# Editing a nanobody against a DUF952 domain-containing protein

The target was a protein containing DUF952, a domain of unknown function, and the sequence used may represent just that domain. The site lay near its N-terminus, on a helical surface bordered by a strand and loops. The binder was a 112-residue nanobody, numbered here sequentially rather than by an antibody scheme.

Target sequence: MALIFHLTYKDAWEAAKPTGEYAAPSLVEEGFIHCSKDIPQLLKVSARLYPGDANLLVLDVDLDKLNSPIKEEPSRSGEIYPHIYGMLNADAVVRERVLKVDADGQHFLEV

Starting nanobody: EVQLVESGGGLVQAGGSLRLSCVASGIILGGNLMAWYRQPPGNERDWVATINDGGTYYADSVKGRFTVSRDNAKNTLYLQMNSLEPEDTATYYCWDPFYEIWGQGTLVTVSS

Backbone model:
């Protein structure tokens, strides 16, 4: 299965999951949900935007189950990121992982 | 300037009812989704209820006892809590995912 990854707050996902769909604030503000192509790309985002934040969750999104279209678009740095143009249907999320914080404040995922 | 203010908490006997309010100021309550959370003393914050355009959704522990609603004209989210139990004792927070902000909370204490 082809996966992309979405970084969210635990509380945001918990509130949205029972409804069957999820919208990050960026969907209203920018027109799409930010995702990462792989975990290394996601960890760059987490370190840049959420340094040391222990309240984060990584959602594994199965592209085969996703109802909304994807566009691959450059960030400010020129690196290409997948963007979901619409709601993320909850049944496209096949895994939820807590993004851990080590003693130095760096984010990591347990294998 | 941008604030969510919860109110309506207090001390109530088991079996009693309370109605919580969350008033937004400095913004219009935006987005499709609003939620209530609670934090029991010494514990993590737990999801309680969600309202969006599709309906209302509840944690199993409060289903049938709590009702979430909103009044867009008053920029206010409500939580009606009936048949309160001591396990409902917590600080209750409203949350706006669009602005990613929390209120200061309102304490509900349910005595037996």
């Amino acid at each position: 299965m082809a996966l992309i990854f979405h970084l969210t707050y635990k509380d945001a996902w918990e509130a949205a999951k029972p409804t069957g769909e999820y919208a990050a604030p960026s969907l209203v503000e920018e027109g799409f949900i930010h995702c990462s192509k792989d975990i290394p790309q996601l960890l760059k985002v987490s370190a840049r935007l959420y340094p040391g934040d222990a309240n984060l969750l990584v959602l594994d999104v199965d592209l085969d189950k996703l109802n909304s279209p994807i566009k691959e678009e450059p960030s400010r740095s020129g690196e290409i990121y997948p963007h979901i143009y619409g709601m993320l249907n909850a049944d496209a999320v096949v895994r939820e992982r807590v993004l851990k914080v080590d003693a130095d404040g760096q984010h990591f995922l347990e294998v | 300037e941008v604030q969510l203010v919860e109110s309506g908490g207090g001390l109530v006997q088991a079996g009693g009812s309370l109605r919580l309010s969350c008033v937004a100021s400095g913004i219009i309550l935006g987005g499709n989704l609003m939620a209530w959370y609670r934090q029991p003393p010494g514990n993590e914050r737990d999801w309680v209820a969600t309202i969006n355009d599709g309906g209302t959704y509840y944690a199993d522990s409060v289903k049938g006892r709590f009702t979430v609603s909103r009044d867009n004209a008053k920029n206010t989210l409500y939580l009606q809590m009936n048949s309160l139990e001591p396990e409902d004792t917590a600080t209750y927070y409203c949350w706006d995912p669009f602005y990613e902000i929390w209120g200061q909370g309102t304490l509900v204490t349910v005595s037996s």

All structures and binding outcomes described here were computed, and none was measured.

In the starting model, the nanobody used its framework as well as its three variable loops (CDRs). Framework residues Tyr37, Arg45 and Trp102 gathered around target Asp11, with Arg45 forming a salt bridge, while Trp47 covered target Glu14, Ala15 and Pro18. Each mutant was compared with the parent, meaning the best design up to that point. Edited positions always belong to the nanobody.

## Mutant 1

Leucine was put in place of Trp95, a CDR3 residue resting on target Ala12. Predicted affinity decreased. The mutant could not be placed reliably on the target, so in this parent the smaller side chain may have left too little contact.

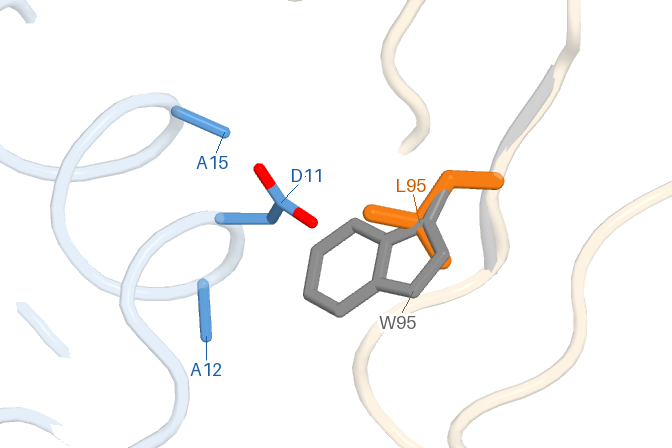
Leucine in place of Trp95, overlaid on the parent's pose, with the old side chain gray, the new one orange and target Asp11, Ala12 and Ala15 blue. Throughout, dashed lines are the polar contacts of just the one model drawn; the description keeps to bonds found in a majority of the models.

## Mutant 2

Two CDR3 edits came together: tyrosine in place of Trp95, which lay against target Ala12, and glutamate in place of Pro97, which grazed target Pro25. The pair was predicted to be damaging, and no dependable binding geometry emerged. A smaller ring, an added charge or a looser backbone could each have contributed.

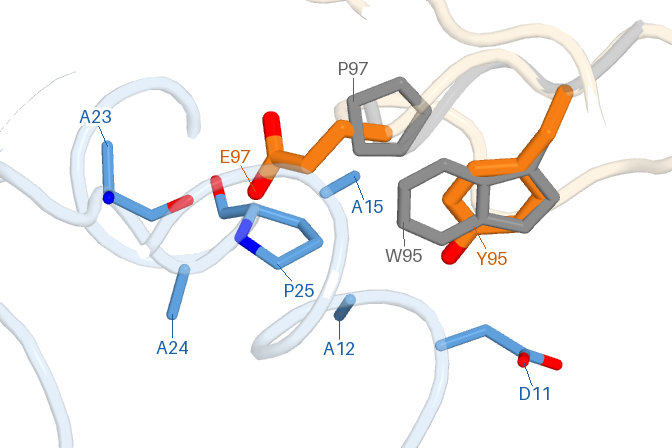
Tyrosine 95 and glutamate 97 overlaid on the parent's pose, with target Asp11, Ala12, Ala15 and Pro25.

## Mutant 3

In CDR2, isoleucine stood in place of Thr50 and aspartate in place of Asn52. Thr50 had hydrogen-bonded to the backbone of target Ala15, whereas Asn52 only brushed target Thr19. The mutant scored below the parent in prediction, with an uncertain pose. Isoleucine lacks the hydroxyl for such a bond, although the aspartate may also have mattered.

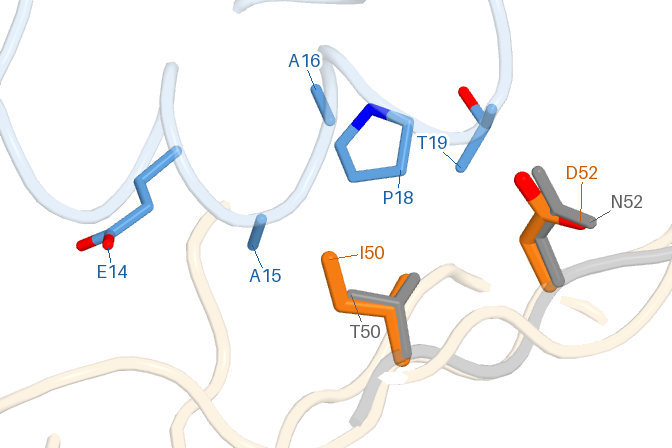
Isoleucine 50 and aspartate 52 superimposed on the parent's pose, with target Ala15 and Thr19.

## Mutant 4

Methionine was introduced in place of Thr50, the partner of the target's Ala15 backbone, and isoleucine in place of CDR3 Glu100, which leaned on target Tyr9. Modelled affinity fell, and the complex was poorly defined. Loss of the hydroxyl was again plausible, but could not be separated from the second edit.

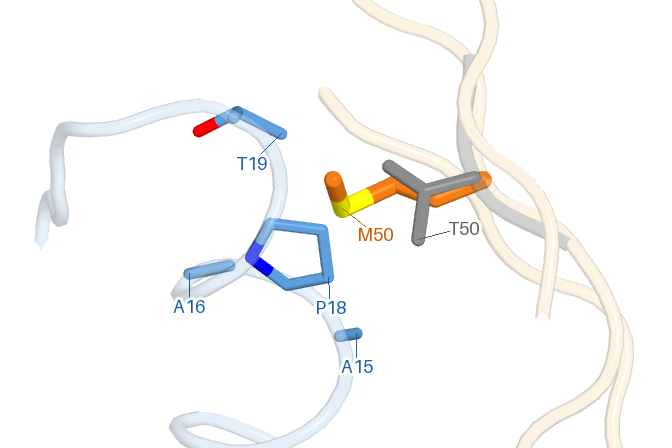
Methionine in place of Thr50, overlaid on the parent's pose, with target Ala15, Ala16, Pro18 and Thr19.

## Mutant 5

This mutant had glycine in place of Asn52 and aspartate in place of Pro97. The original residues made only glancing contact with target Thr19 and Pro25, respectively. Together the edits were predicted to be damaging, leaving no trustworthy pose. Both allow more backbone freedom and might have loosened their loops.

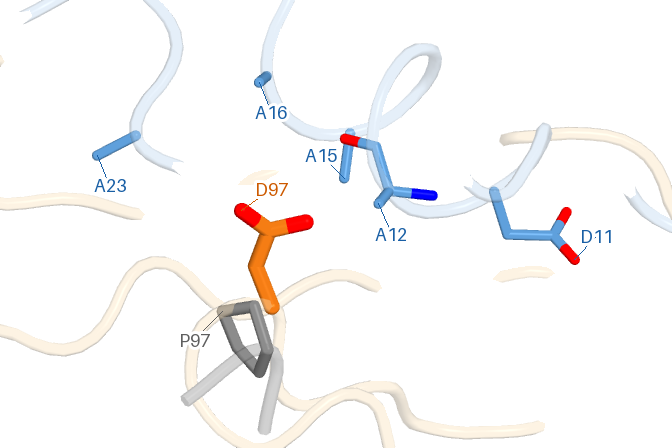
Aspartate in place of Pro97, with target Asp11, Ala12 and Ala15.

## Mutant 6

Serine in place of Thr50 altered the residue bonded to the target's Ala15 backbone, and isoleucine in place of Phe98 altered a CDR3 contact with target Val28 and Glu29. Predicted affinity dropped, and the binding position was unresolved. Serine keeps a hydroxyl, so threonine's methyl group or the shape of residue 98 may have counted too.

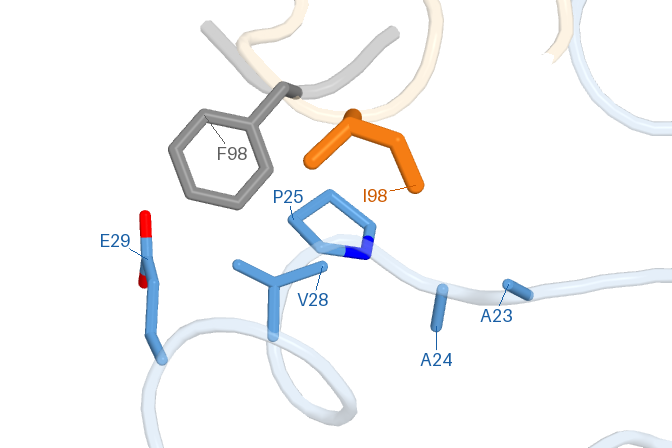
Isoleucine in place of Phe98, with target Pro25, Val28 and Glu29.

## Mutant 7

The single edit was proline in place of Leu33, a CDR1 residue lying over target Ala15 and Ala16. It was predicted to be damaging, and no convincing complex formed in the model. Proline is shorter than leucine and lacks a backbone NH, so it may have both reduced packing and disturbed the local fold.

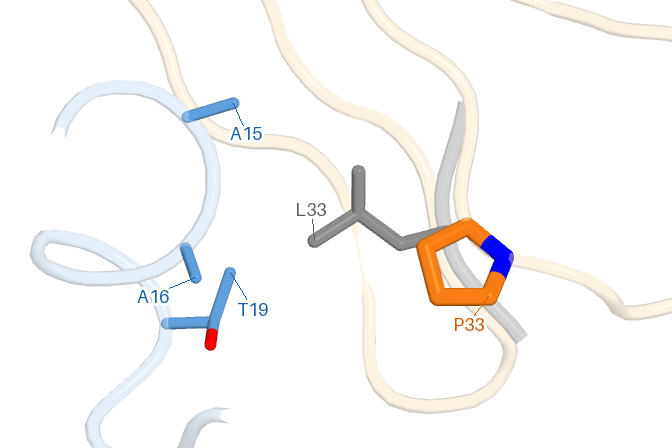
Proline in place of Leu33, laid over the parent's pose, with target Ala15, Ala16 and Thr19.

## Mutant 8

Leucine was placed alone in place of Asn52, at the fringe of target Thr19. Computed affinity decreased, and the pose became unreliable. So faint an original contact does not explain the result. Asparagine may instead have helped to shape CDR2.

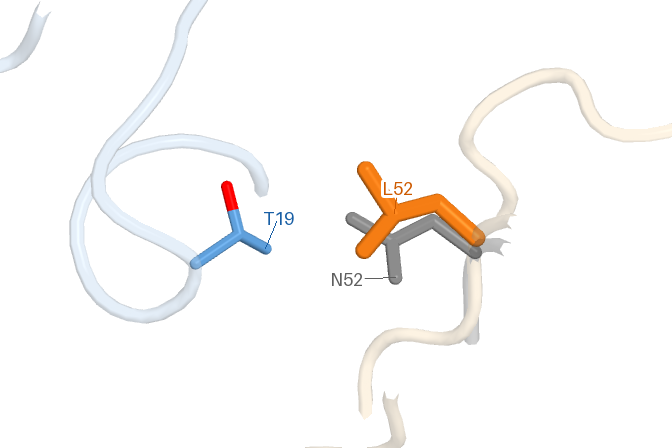
Leucine in place of Asn52, with target Thr19.

## Mutant 9

Lysine was put in place of Gly54, a CDR2 residue with no consistent target contact. The edit was predicted to be advantageous, and the mutant became the parent. Lys54 lay against target Glu21 and formed a salt bridge with it. Its long, positively charged side chain apparently reached an acidic partner unavailable to glycine.

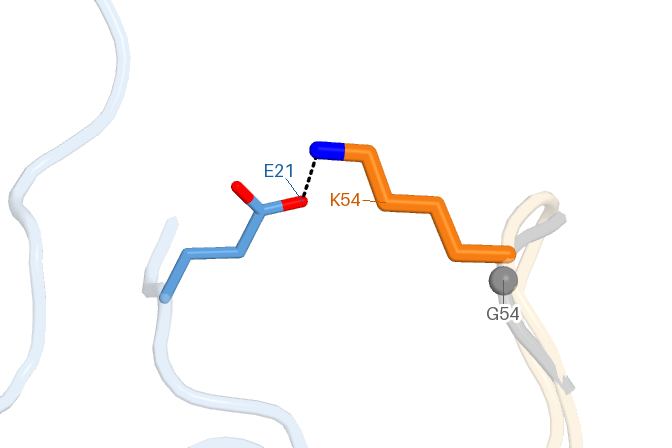
Lysine in place of Gly54, with target Glu21.

## Mutant 10

Valine went in place of Tyr57, whose ring extended from CDR2 over target Pro18 and Thr19. Predicted affinity decreased sharply, and the nanobody had no well-defined position. Aromatic faces pack well against proline rings, and a short, branched valine probably could not cover the same surface.

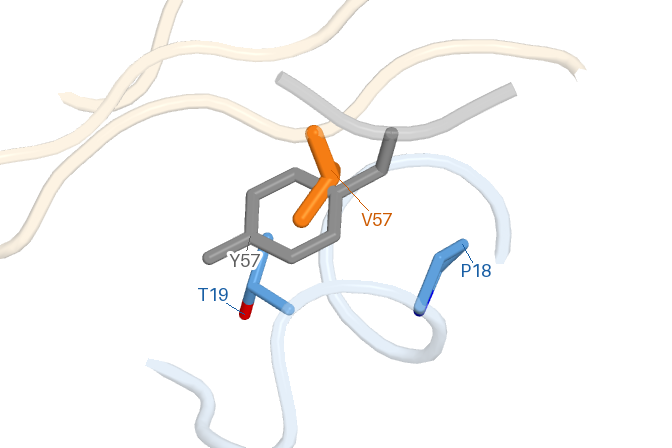
Valine in place of Tyr57, with target Pro18 and Thr19.

## Mutant 11

CDR3 received leucine in place of Phe98 and tyrosine in place of Glu100. In the current parent, Phe98 touched target Pro25 and Glu29, and Glu100 touched target Tyr9. The mutant scored above the parent in prediction, and both edits were carried forward.

Leu98 now met target Val28, Tyr100 remained against target Tyr9, and the nanobody's Trp95 gained packing on target Ala12 and Ala15. Aromatic contact and the removal of a negative charge near an acidic surface may have helped, although neither edit was tested alone.

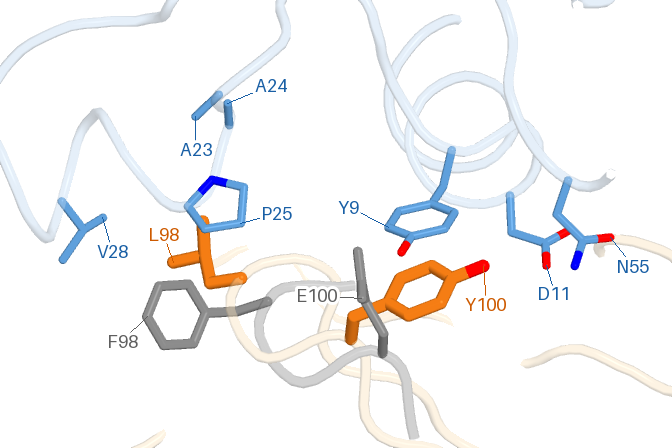
Leucine 98 and tyrosine 100, with target Tyr9, Asp11, Pro25 and Val28.

## Mutant 12

Isoleucine in place of Thr50 was combined with leucine in place of Tyr57. The old residues had bonded to the target's Ala15 backbone and covered its Pro18 and Thr19, respectively. The combination was predicted to be severely damaging and yielded no credible pose. Losing both a hydroxyl and an aromatic face probably deprived CDR2 of much of its grip.

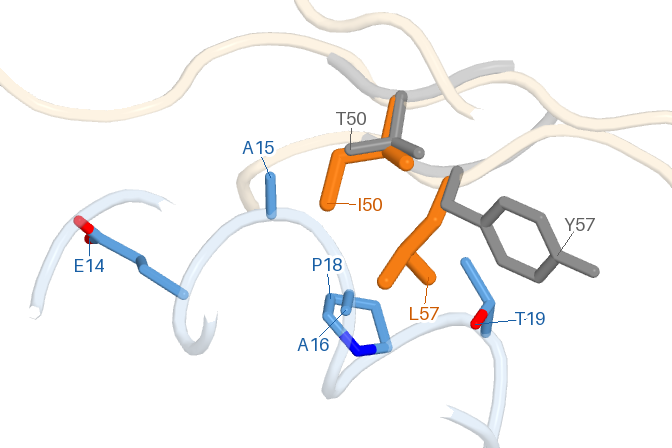
Isoleucine 50 and leucine 57 overlaid on the parent's pose, with target Ala15, Pro18 and Thr19.

## Mutant 13

Phenylalanine returned in place of Leu98, which touched target Val28, and glutamine went in place of Tyr100, which touched target Tyr9. Modelled affinity decreased. Phe98 spread across target Pro25, Val28 and Glu29, and Gln100 still reached Tyr9, so lost partners did not explain the decline. The leucine and tyrosine pair may simply have fitted better.

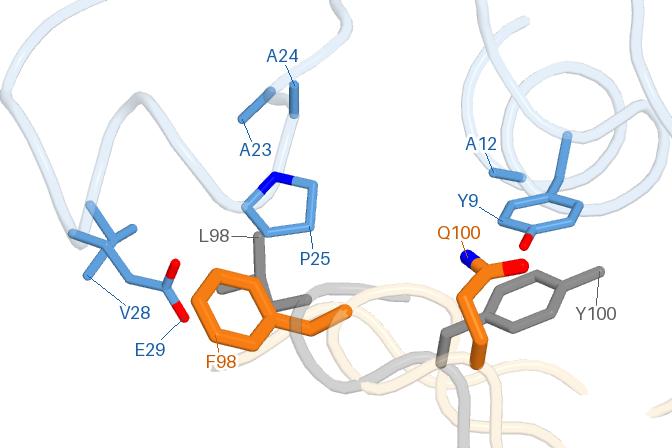
Phenylalanine 98 and glutamine 100, with target Tyr9, Pro25, Val28 and Glu29.

## Mutant 14

The edits were methionine in place of Tyr57, over target Pro18 and Thr19, and phenylalanine in place of Tyr100, beside target Tyr9. The prediction scored far below the parent, without a settled pose. Every mutant lacking the ring at position 57 had now suffered a large predicted loss, which made that edit the likelier cause. The missing hydroxyl at position 100 could also have contributed.

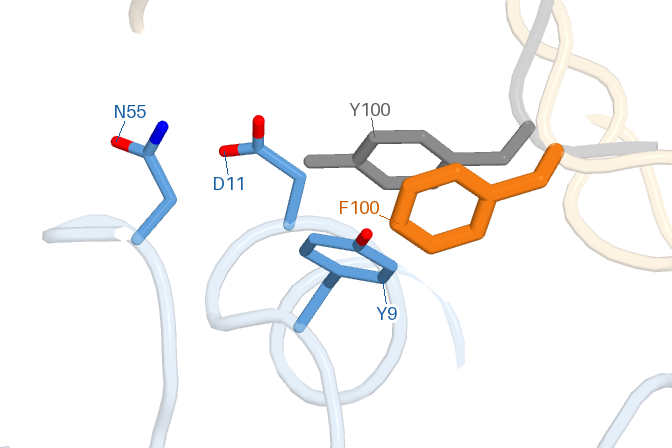
Phenylalanine in place of Tyr100, superimposed on the parent's pose, with target Tyr9, Asp11 and Asn55.

## Mutant 15

Serine was put in place of CDR1 Gly30, which had no lasting target contact, and leucine in place of Trp95, which by now touched target Asp11, Ala12 and Ala15. Predicted affinity increased greatly, and this mutant became the parent.

Ser30 made no persistent contact, and Leu95 kept only target Asp11. The nanobody's Pro97 now packed against target Ala12 and Ala15, and its Tyr37 gained a hydrogen bond to target Glu14. Meanwhile, its Leu33 and Tyr37 lost their packing on target Ala15, and its Leu98 left target Val28.

The smaller residue at position 95 may have let the interface resettle. Yet the same edit was predicted to be damaging in mutant 1, so any benefit presumably depended on Ser30 or on the edits inherited since then.

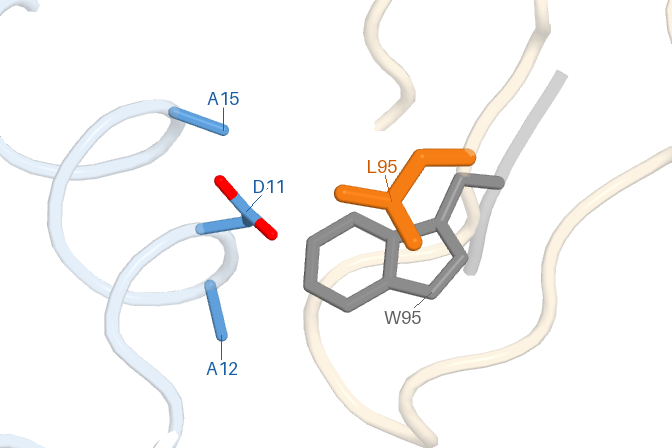
Leucine in place of Trp95, with target Asp11, Ala12 and Ala15.

## Mutant 16

Glycine in place of Asn52 changed a marginal contact with target Thr19, and phenylalanine in place of Pro97 changed the residue seated on target Ala12 and Ala15. Computed affinity fell steeply, and no reliable complex was obtained. A bulky ring may have crowded the helix, while glycine may have relaxed CDR2.

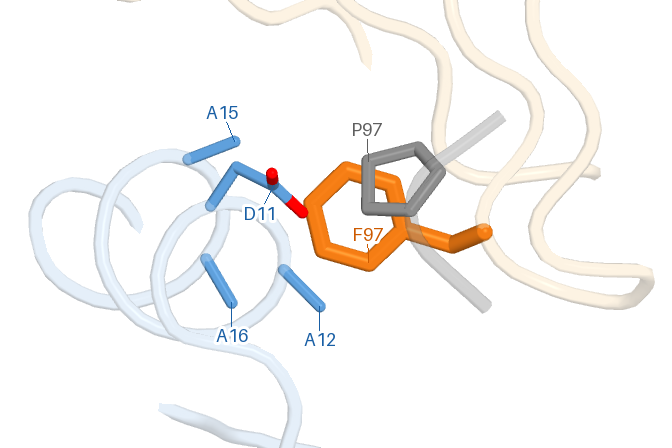
Phenylalanine in place of Pro97, with target Asp11, Ala12, Ala15 and Ala16.

## The resulting design and what the predictions favored

Mutant 15 was the best design overall, with a confidently modelled interface and predicted affinity far above that of the starting nanobody. It carried Ser30, Lys54, Leu95, Leu98 and Tyr100.

Final nanobody: EVQLVESGGGLVQAGGSLRLSCVASGIILSGNLMAWYRQPPGNERDWVATINDKGTYYADSVKGRFTVSRDNAKNTLYLQMNSLEPEDTATYYCLDPLYYIWGQGTLVTVSS

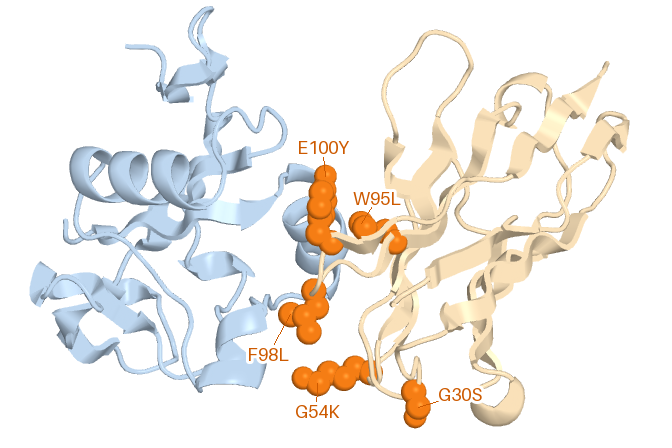
The whole final complex, with the target pale blue, the nanobody pale orange and side chains differing from the start as orange spheres.

The predictions favored close, mostly nonpolar packing on the target's alanine- and proline-rich surface. The nanobody's Leu33 lay on target Ala16, its compact Pro97 on target Ala12 and Ala15, and its Trp47 on target Glu14, Ala15 and Pro18. The clearest preference was for an aromatic ring at nanobody position 57, over target Pro18 and Thr19. Nanobody Leu98 covered target Ala23, Ala24 and Pro25, with Tyr99 also meeting that proline.

Polar groups were favored where they had partners. Nanobody Thr50 bonded to the target's Ala15 backbone, and Lys54 paired with target Glu21, the only gain traced to a single edit. Nanobody Tyr37 hydrogen-bonded to target Glu14 and the Asp11 backbone, while Tyr100 packed on target Tyr9 and hydrogen-bonded to Asp11. Nanobody Leu95 and Trp102 also enclosed that aspartate, although leucine at position 95 was favored only alongside the other retained edits.

The predictions argued against a nonaromatic residue at nanobody position 57, proline at 33 and leucine at 52. They also disfavored every mutant that replaced Thr50, Asn52 or Pro97, although most of that evidence came from paired edits and left the individual costs uncertain.